The starting design is an antibody Fv, a paired heavy and light variable domain, modelled against a KTSC domain-containing protein from Thiotrichales. Structures and outcomes here are all computed; nothing has been measured at the bench.

Target sequence: MQYYQNLSGKSGVSTYAVSDDAILVEFRSGATYLYTEAQVGKANFSAMQALAKQGKGLSSFIARQVRKTFMKKFV

Starting design, VH then VL: VH: QVQLVQSGAEVKKPGASVKVSCKASGYNFTNSFINWVRQATGQGLEWMGGMDPNNGDKGYAQKFQGRVTMTTNTAISTAYMELSSLRSEDTAVYYCVRLELDTNGALLSRVYDPWGQGTLVTVSS VL: QSVLTQPPSASGTPGQRVTISCSGSSSNIGRGSVSWYQQLPGTAPKLLIYSNNKRLSGVPDRFSGSKSGTSASLAIGGLQSEDEADYYCAANLREDIFGLVFGGGTRLTVL

In silico complex, binder last:
């Protein structure tokens, strides 16, 4: 997993990893979520990849645009 | 250490059903996915479907839609694949395979490892 | 037949380098990752390479993978007699997290 830069300083996202069609997001709570392009749609998935790499806005984007549309939760 | 052990060979008549079991050990069964792949004698590999043991989500190859059912019993870390309305073309070795999500820095990888030893199903009249 | 195209056979002598090609499309190899499997006679497939070019732990470094566009290649350097096997490429499906499409397999003979 790659450390999320957390440029805002306030994000609950800790780490991430991406492929062409999936993203894994670990939150500071210890919970990790798998999101897929198939589940969230092409536009949302492209935004998530970009926000993860930028280090800002990923957590709020998930909360507002993706919500609970994850493929799998790991605890 | 991580191991998938499958049930023994079966002989079936056309029209019957078969249920193959796959017992997992050496890892947390609900934190990975289980897939099923078959191989007819002297032929290539064919993906049949996959399943999340934690929530029961499944994806079947279109060819097997309506004939295949994949289930698990998480209490005993065991996956099952049932194929109904068997025909001679279903004669094959059936494999279960773990799909593990691996990470290396920012790279997310799908890792199909390990494979079970295979279960020969013979369909003959 | 198979979604991915592989040559049905390949051959080499001990110590040589052999490559096995895998040809697909923009819907599989072009947008997904490639994996390679070795199958010795009478045994289950064994993962060699995943994510185009990553070796599974325990796989000798003479095995390497690459991907370019809609094609992939497995290279086996320093060929050994025990490398005689069937080799399959596979690509991830994009419809969900599950699924593979396979090549037809390549029978490698070590002369």

Prefixes H: and L: mark the binder's heavy and light chains; residues without a prefix belong to the target. Numbering runs sequentially along each chain.

The heavy chain dominates the modelled interface. In CDR-H3, H:Leu108 sits among Ala17, Val18, Ala22, Ile23 and Leu24, while its backbone and that of H:Ala106 hydrogen-bond with the Val18 backbone. H:Thr103 and H:Gly105 hold Met1 and Gln2, H:Leu101 rests against Leu34, and H:Arg110 forms a salt bridge with Asp21. In CDR-H2, H:Asp52 pairs with Lys72, which H:Phe33 of CDR-H1 also covers. From CDR-L3, L:Ile97 and L:Phe98 reach Met71. This design is the first template.

## Mutant 1: H:D52W, H:L101I, H:G105V

H:Asp52 forms a salt bridge with Lys72, H:Leu101 lies against Leu34, and the H:Gly105 backbone bonds with the backbones of Met1 and Gln2. With all three substitutions, predicted affinity is far lower, and the template stays. The model finds no placement it trusts, so there are no new contacts to read. One likely factor is the lost negative charge opposite Lys72.

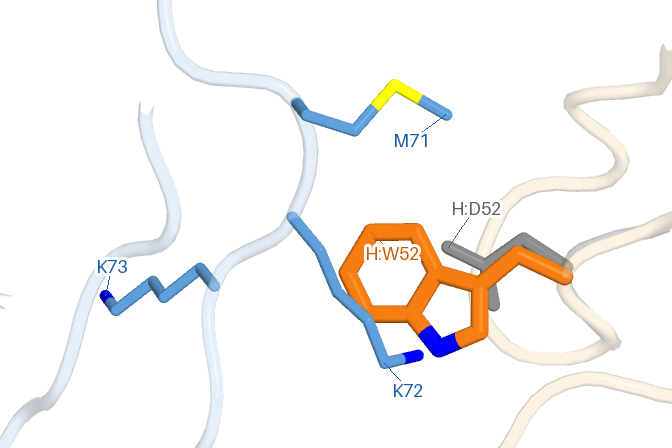
Close-up of H:D52W laid onto the template's pose, with the old side chain gray, the new one orange, and target residues Met71, Lys72 and Lys73 blue. Each close-up shows one of several predicted models, with close polar atoms joined by dashes; the description keeps to bonds found in a majority of the models.

## Mutant 2: H:D52S, H:A106I

The Lys72 salt bridge is again at stake, this time alongside H:Ala106, which touches Gln2 and pairs backbone to backbone with Val18. The double mutant is predicted to destabilize the complex severely; the template is unchanged. Its pose is too uncertain to interpret. Serine is uncharged, which may contribute, but the bulkier isoleucine could matter just as much.

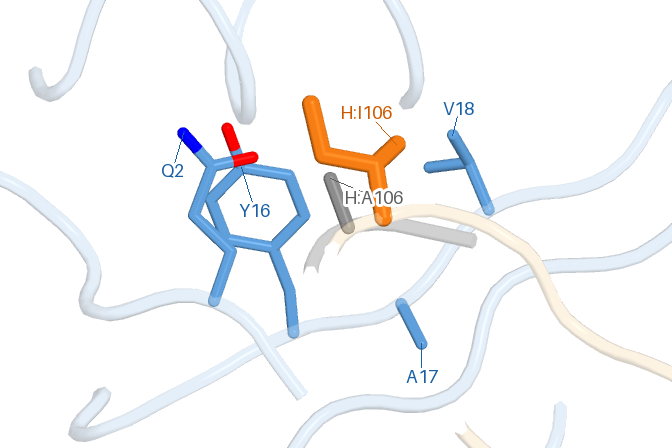
Close-up of H:A106I near Gln2, Tyr16, Ala17 and Val18.

## Mutant 3: H:D57Q, H:A106G, H:L108I

H:Asp57 only grazes Met71. H:Ala106 touches Gln2 and Val18, and H:Leu108 fills the nonpolar patch from Ala17 to Leu24. Together these substitutions are expected to help, and the mutant becomes the new template.

H:Gln57 now hydrogen-bonds to Gln39 and the Met71 backbone and lies against Met71. H:Gly106 keeps its Val18 backbone bond and adds one from its backbone to Gln2; H:Ile108 retains every contact of the leucine. Nearby, the H:Asn55 side chain reaches the Met71 backbone, and H:Thr103 takes over backbone bonding with Met1 as H:Gly105 lets go of Met1 and Gln2. The new polar contacts of glutamine are a plausible reason, though no single substitution is isolated.

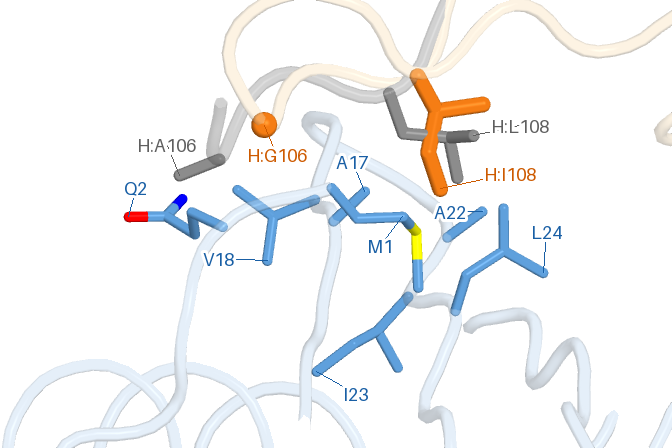
Close-up of H:L108I and H:A106G, with Met1, Gln2, Ala17, Val18, Ala22, Ile23 and Leu24.

## Mutant 4: H:G106Y, H:L107F, L:R31L

H:Gly106 bonds through its backbone to Gln2 and Val18. H:Leu107 brushes Ala17 and Val18, and L:Arg31 skims Asp20 and Glu37. The triple mutant ranks far lower, leaving the template in place. No reliable pose emerges. Tyrosine is far larger than glycine, so crowding at position 106 is a reasonable suspicion.

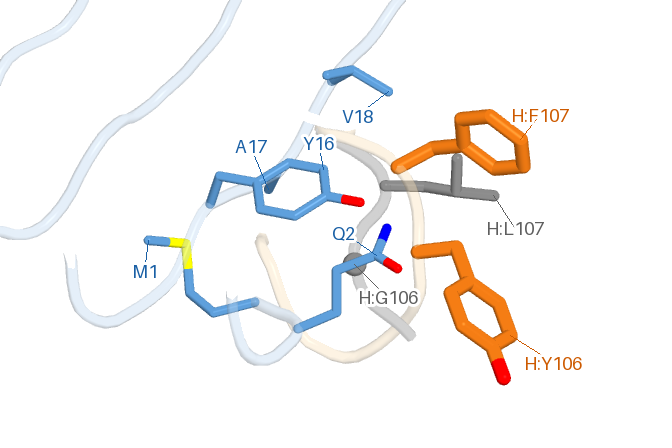
Close-up of H:G106Y and H:L107F, with Met1, Gln2, Tyr16, Ala17 and Val18.

## Mutant 5: H:Q57D, H:G106P

The first substitution removes the glutamine that contacts Gln39 and Met71; the second replaces the glycine bonded to Gln2 and Val18. Together they are expected to hurt badly, so the template carries on. The model cannot place this binder with confidence. Proline is stiffer and bulkier than glycine, which may disturb the loop.

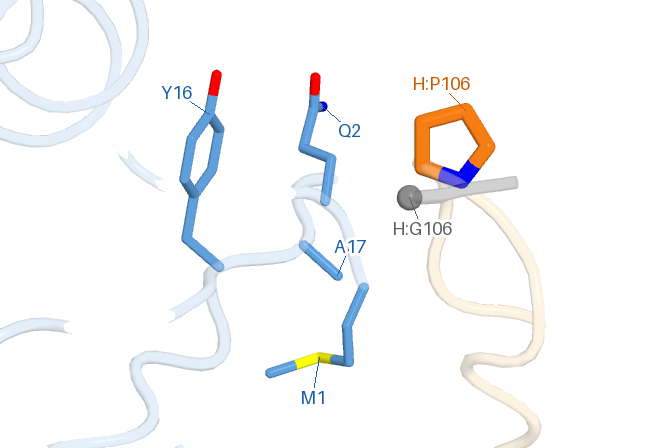
Close-up of H:G106P, with Met1, Gln2, Tyr16 and Ala17.

## Mutant 6: H:D52N, H:Q57D, H:G106A

Here the Lys72 salt bridge, the glutamine contacts with Gln39 and Met71, and the glycine beside Gln2 and Val18 all change at once. Predicted affinity drops far below that of the template, which is kept. Again there is no dependable pose. Asparagine resembles aspartate in size but has no charge for Lys72, a possible part of the loss.

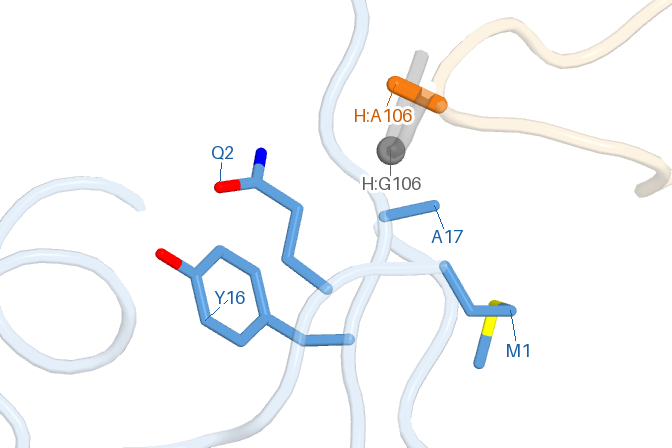
Close-up of H:G106A, with Met1, Gln2, Tyr16 and Ala17.

## Mutant 7: H:L107P, L:R94L

H:Leu107 makes only slight contact with Ala17 and Val18. L:Arg94 does more: it forms a salt bridge with Glu37, hydrogen-bonds to the Asp20 backbone and lies along Asp20 and Asp21. The pair is predicted to destabilize the complex strongly, and the template remains. With no trustworthy pose, the contacts cannot be compared. Leucine has no positive charge to offer this acidic patch, a likely contributor.

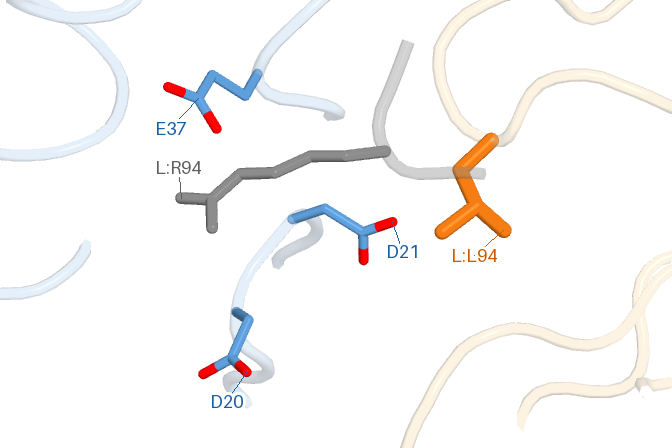
Close-up of L:R94L, with Asp20, Asp21 and Glu37.

## Mutant 8: H:N104T, L:F98M

H:Asn104 merely skims Met1, while L:Phe98 rests on Met71. This mutant ranks higher and becomes the template.

H:Thr104 still skims Met1, and L:Met98 still covers Met71. H:Phe33 now reaches Met71 too, and the H:Gln57 side chain bonds to the Phe70 backbone, while L:Arg94 pulls away from Asp20. Methionine is nonpolar and flexible, which may suit Met71, but the two substitutions are not separated.

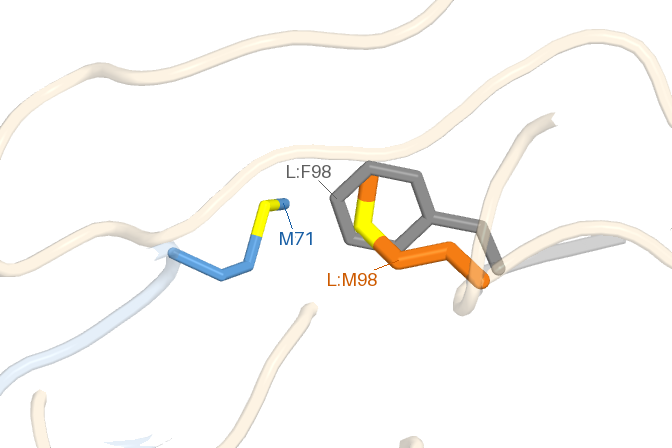
Close-up of L:F98M beside Met71.

## Mutant 9: H:N55G, H:D102N

The H:Asn55 side chain bonds to the Met71 backbone; H:Asp102 has no lasting contact with the target. The pair is predicted to stabilize the complex, and the template moves forward again.

Neither new residue makes a steady contact. H:Gln57 also loses its bond to the Met71 backbone, and the H:Gly106 backbone loses Gln2. The contacts do not explain the gain.

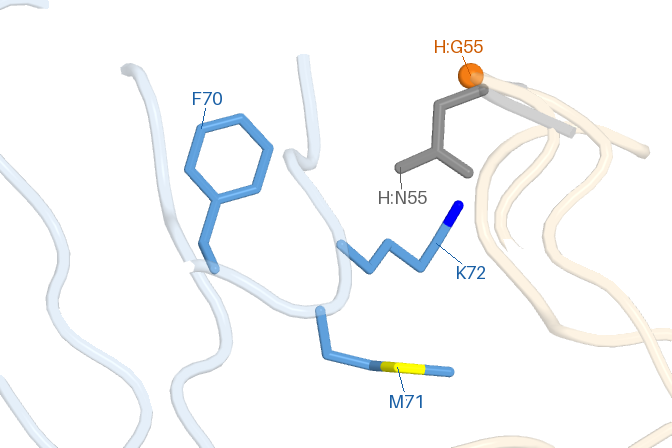
Close-up of H:N55G, with Phe70, Met71 and Lys72.

## Mutant 10: H:R110E, L:R94Y

Both substitutions remove arginines facing acidic residues: H:Arg110 pairs with Asp21, and L:Arg94 pairs with Glu37 while touching Asp21. The result is expected to hurt severely; the template holds. No pose is firm enough to describe. Glutamate would place like charges near each other at Asp21, a probable source of repulsion.

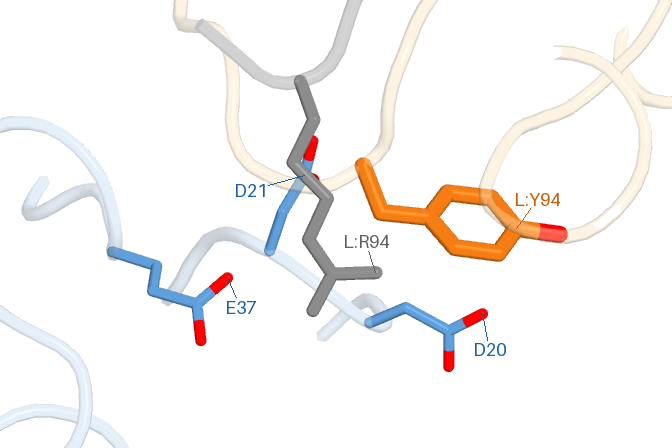
Close-up of L:R94Y laid onto the template's pose, with Asp20, Asp21 and Glu37.

## Mutant 11: H:D52S, H:I108L

The Lys72 salt bridge is tested again, together with the isoleucine in the Ala17 to Leu24 patch. Predicted affinity is lower, and the template stays.

This time the pose is readable. H:Ser52 hydrogen-bonds to Lys72, as does H:Asn54, but H:Gln57 loses the Phe70 backbone. H:Leu108 matches the contacts of isoleucine. Serine keeps a polar contact without the charge pair, which may explain part of the drop.

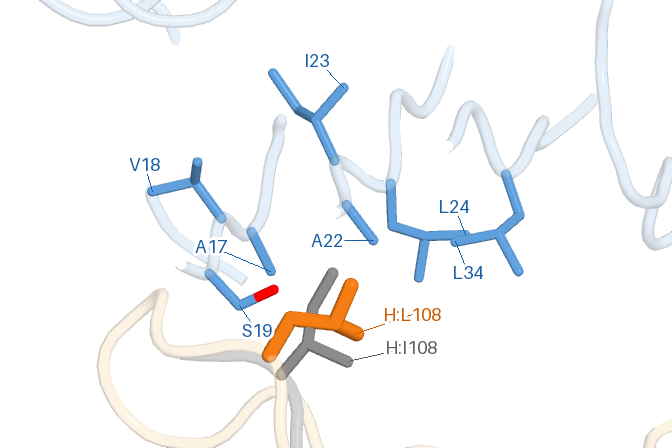
Close-up of H:I108L, with Ala17, Val18, Ser19, Ala22, Ile23, Leu24 and Leu34.

## Mutant 12: H:L101H, H:I108L, L:I97R

H:Leu101 touches Leu34, H:Ile108 fills its nonpolar patch, and L:Ile97 covers Leu34, Thr36 and Met71. The triple mutant ranks far lower than the template, which is retained.

H:His101 still meets Leu34, and H:Leu108 adds Ser19 to its contacts. L:Arg97 turns to Gln39 and Met71, leaving Leu34 and Thr36. Side-chain bonds from H:Asn54, H:Gln57 and H:Thr103 to the target backbone also vanish. A charged arginine probably suits this largely nonpolar spot poorly.

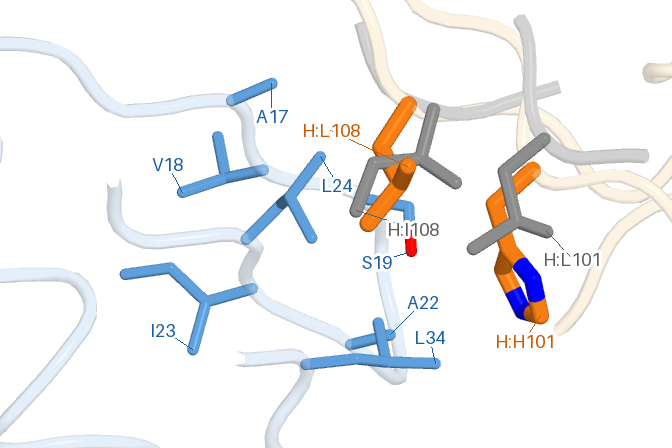
Close-up of H:I108L and H:L101H, with Ala17, Val18, Ser19, Ala22, Ile23, Leu24 and Leu34.

## Mutant 13: H:T103W, H:G106N

H:Thr103 bonds to the Met1 backbone through both side chain and backbone, and touches Ala17. H:Gly106 pairs with the Val18 backbone. Changing both is predicted to destabilize the complex heavily, so the template is kept.

H:Trp103 leaves Met1 for Ala17, Leu24 and Leu34, while H:Asn106 bonds to Gln2. The Val18 backbone bonds of positions 106 and 108 both disappear, and H:Gly105 regains one with Met1. The size of tryptophan may be what displaces the loop.

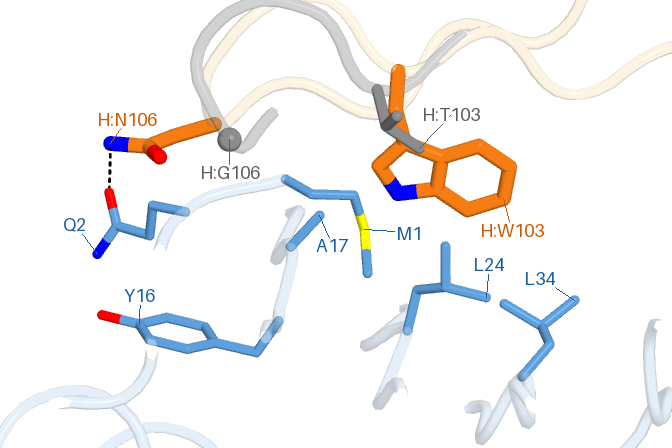
Close-up of H:T103W and H:G106N, with Met1, Gln2, Tyr16, Ala17, Leu24 and Leu34.

## Mutant 14: H:T30A, H:F33Y, H:R110A

H:Thr30 bonds to Lys72 through its backbone, H:Phe33 covers Leu34, Met71 and Lys72, and H:Arg110 pairs with Asp21. The combination is expected to hurt, and the template is unchanged.

H:Ala30 keeps the backbone bond. H:Tyr33 retains only Lys72, and H:Ala110 touches nothing steadily. H:Asn31 gains Phe74 and the Val75 backbone, but L:Met98 loses Met71. The missing positive charge opposite Asp21 is one likely cost.

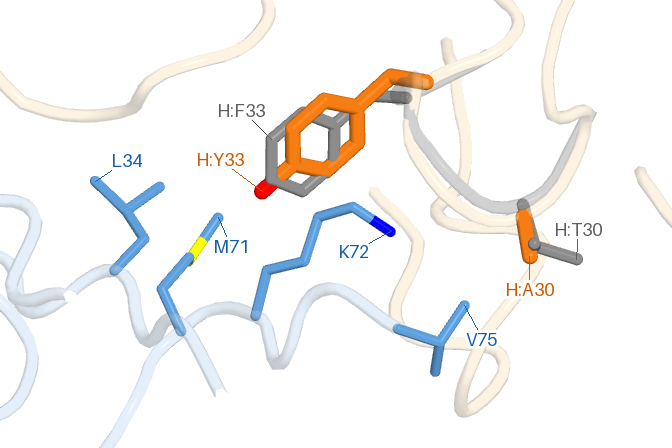
Close-up of H:F33Y and H:T30A, with Leu34, Met71, Lys72 and Val75.

## Mutant 15: H:F33T, H:N54T, H:T104I

Besides the broad contact of H:Phe33, this mutant alters H:Asn54, whose side chain bonds to the Lys73 backbone, and H:Thr104, which skims Met1. It ranks lower; the template stands.

H:Thr33 and H:Thr54 make only glancing contact, H:Ile104 still skims Met1, and H:Gln57 loses the Phe70 backbone. Threonine is smaller than phenylalanine and lacks its ring, so it probably covers too little nonpolar surface.

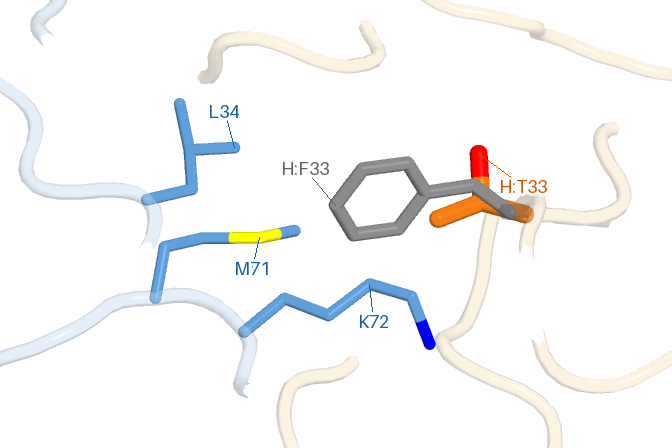
Close-up of H:F33T, with Leu34, Met71 and Lys72.

## Mutant 16: H:I108Y, L:I97Q

Both isoleucines sit on nonpolar surface: H:Ile108 between Ala17 and Leu24, L:Ile97 over Leu34, Thr36 and Met71. Predicted affinity is far lower with both replaced, and the template remains.

The whole pose shifts. H:Tyr108 meets Ala22, Leu34 and Thr36 but loses the Val18 backbone bond, and L:Gln97 just grazes Met71. Tyrosine is probably too large for the space isoleucine occupies.

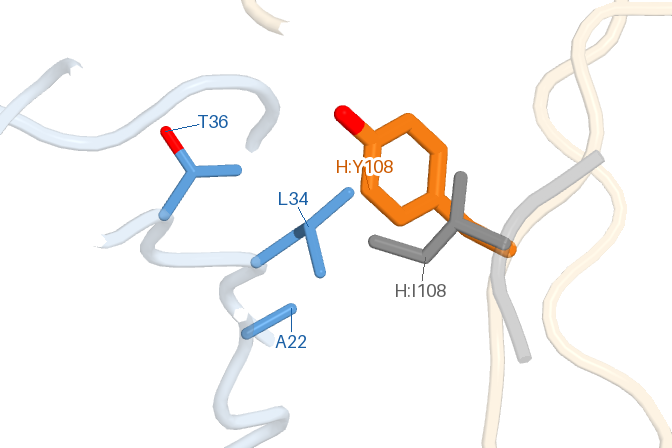
Close-up of H:I108Y, with the old binder laid onto the new pose and Ala22, Leu34 and Thr36 drawn.

## Mutant 17: H:N31G, L:E95R

H:Asn31 lies at the edge of Lys72, Phe74 and Val75; L:Glu95 brushes Ala38. Predicted affinity is about the same, so the template is not replaced.

H:Gly31 loses only the faint touch on Val75, and L:Arg95 still brushes Ala38. The H:Gly106 backbone regains Gln2, while L:Met98 loses Met71. Both positions sit at the margin, which may be why little changes.

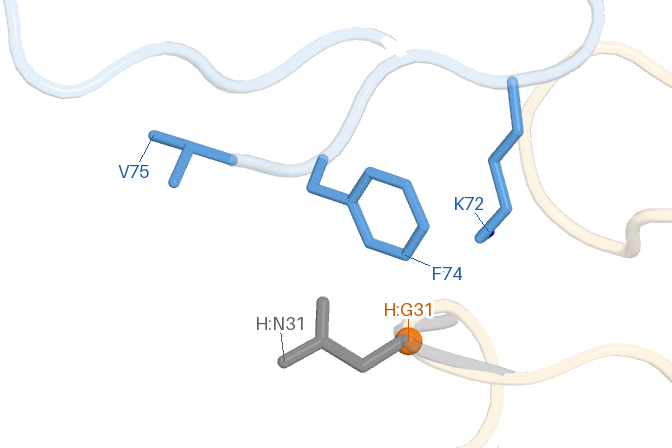
Close-up of H:N31G, with Lys72, Phe74 and Val75.

## Mutant 18: H:G106P, H:I108L, L:R94P

H:Gly106 pairs with the Val18 backbone, H:Ile108 fills the nonpolar patch, and L:Arg94 holds Glu37 and Asp21. The triple mutant is expected to hurt badly, and the template is kept.

H:Pro106 touches Gln2 but loses the Val18 bond. H:Leu108 keeps its own backbone bond yet no longer covers Val18 or Ile23, and L:Pro94 only grazes Asp21. The loss of arginine's charge near Glu37 is a likely contributor.

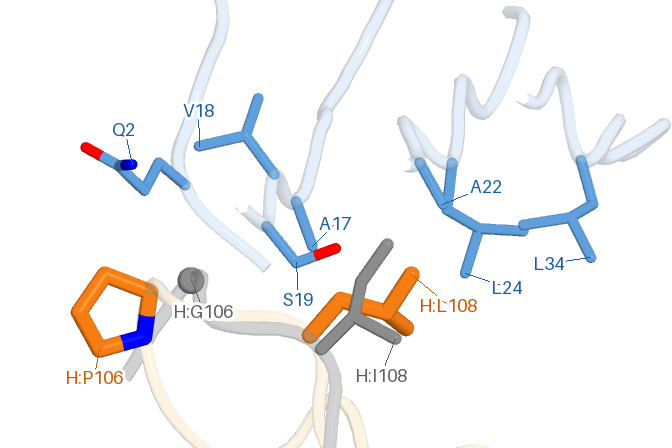
Close-up of H:I108L and H:G106P, with Gln2, Ala17, Val18, Ser19, Ala22, Leu24 and Leu34.

## The final design

The best design is mutant 9, predicted to bind far better than the starting design. It carries H:N55G, H:D57Q, H:D102N, H:N104T, H:A106G, H:L108I and L:F98M.

Final design, VH then VL: VH: QVQLVQSGAEVKKPGASVKVSCKASGYNFTNSFINWVRQATGQGLEWMGGMDPNGGQKGYAQKFQGRVTMTTNTAISTAYMELSSLRSEDTAVYYCVRLELNTTGGLISRVYDPWGQGTLVTVSS VL: QSVLTQPPSASGTPGQRVTISCSGSSSNIGRGSVSWYQQLPGTAPKLLIYSNNKRLSGVPDRFSGSKSGTSASLAIGGLQSEDEADYYCAANLREDIMGLVFGGGTRLTVL

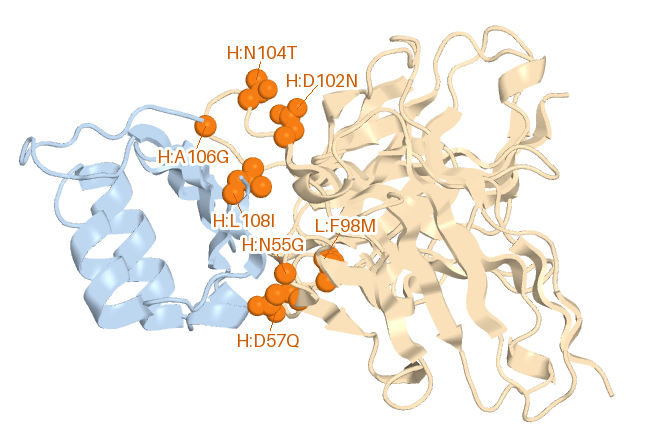
The whole final complex, target pale blue and binder pale orange, with the side chains that differ from the start as orange spheres.

## What this target wants from a binder

The predictions favor a compact, nonpolar side chain at H:108, against Ala17, Val18, Ala22, Ile23 and Leu24. Isoleucine appears in the best designs; leucine recurs in weaker-ranked mutants, but always with other substitutions. Glycine is favored at H:106, where every replacement tried coincides with a large predicted loss, though never alone.

Charge should complement the target: aspartate at H:52 for Lys72, and arginine at H:110 and L:94 for Asp21 and Glu37. Phenylalanine at H:33 and isoleucine at L:97 suit the nonpolar surface around Leu34 and Met71, and methionine serves at L:98. Small, polar threonine at H:103 holds Met1, while glutamine at H:57 offers polar contacts near Met71.

The predictions advise against bulk or proline at H:106, large aromatics at H:103 or H:108, and polar or charged residues at L:97. Because substitutions always came in groups, these are patterns rather than proven single effects.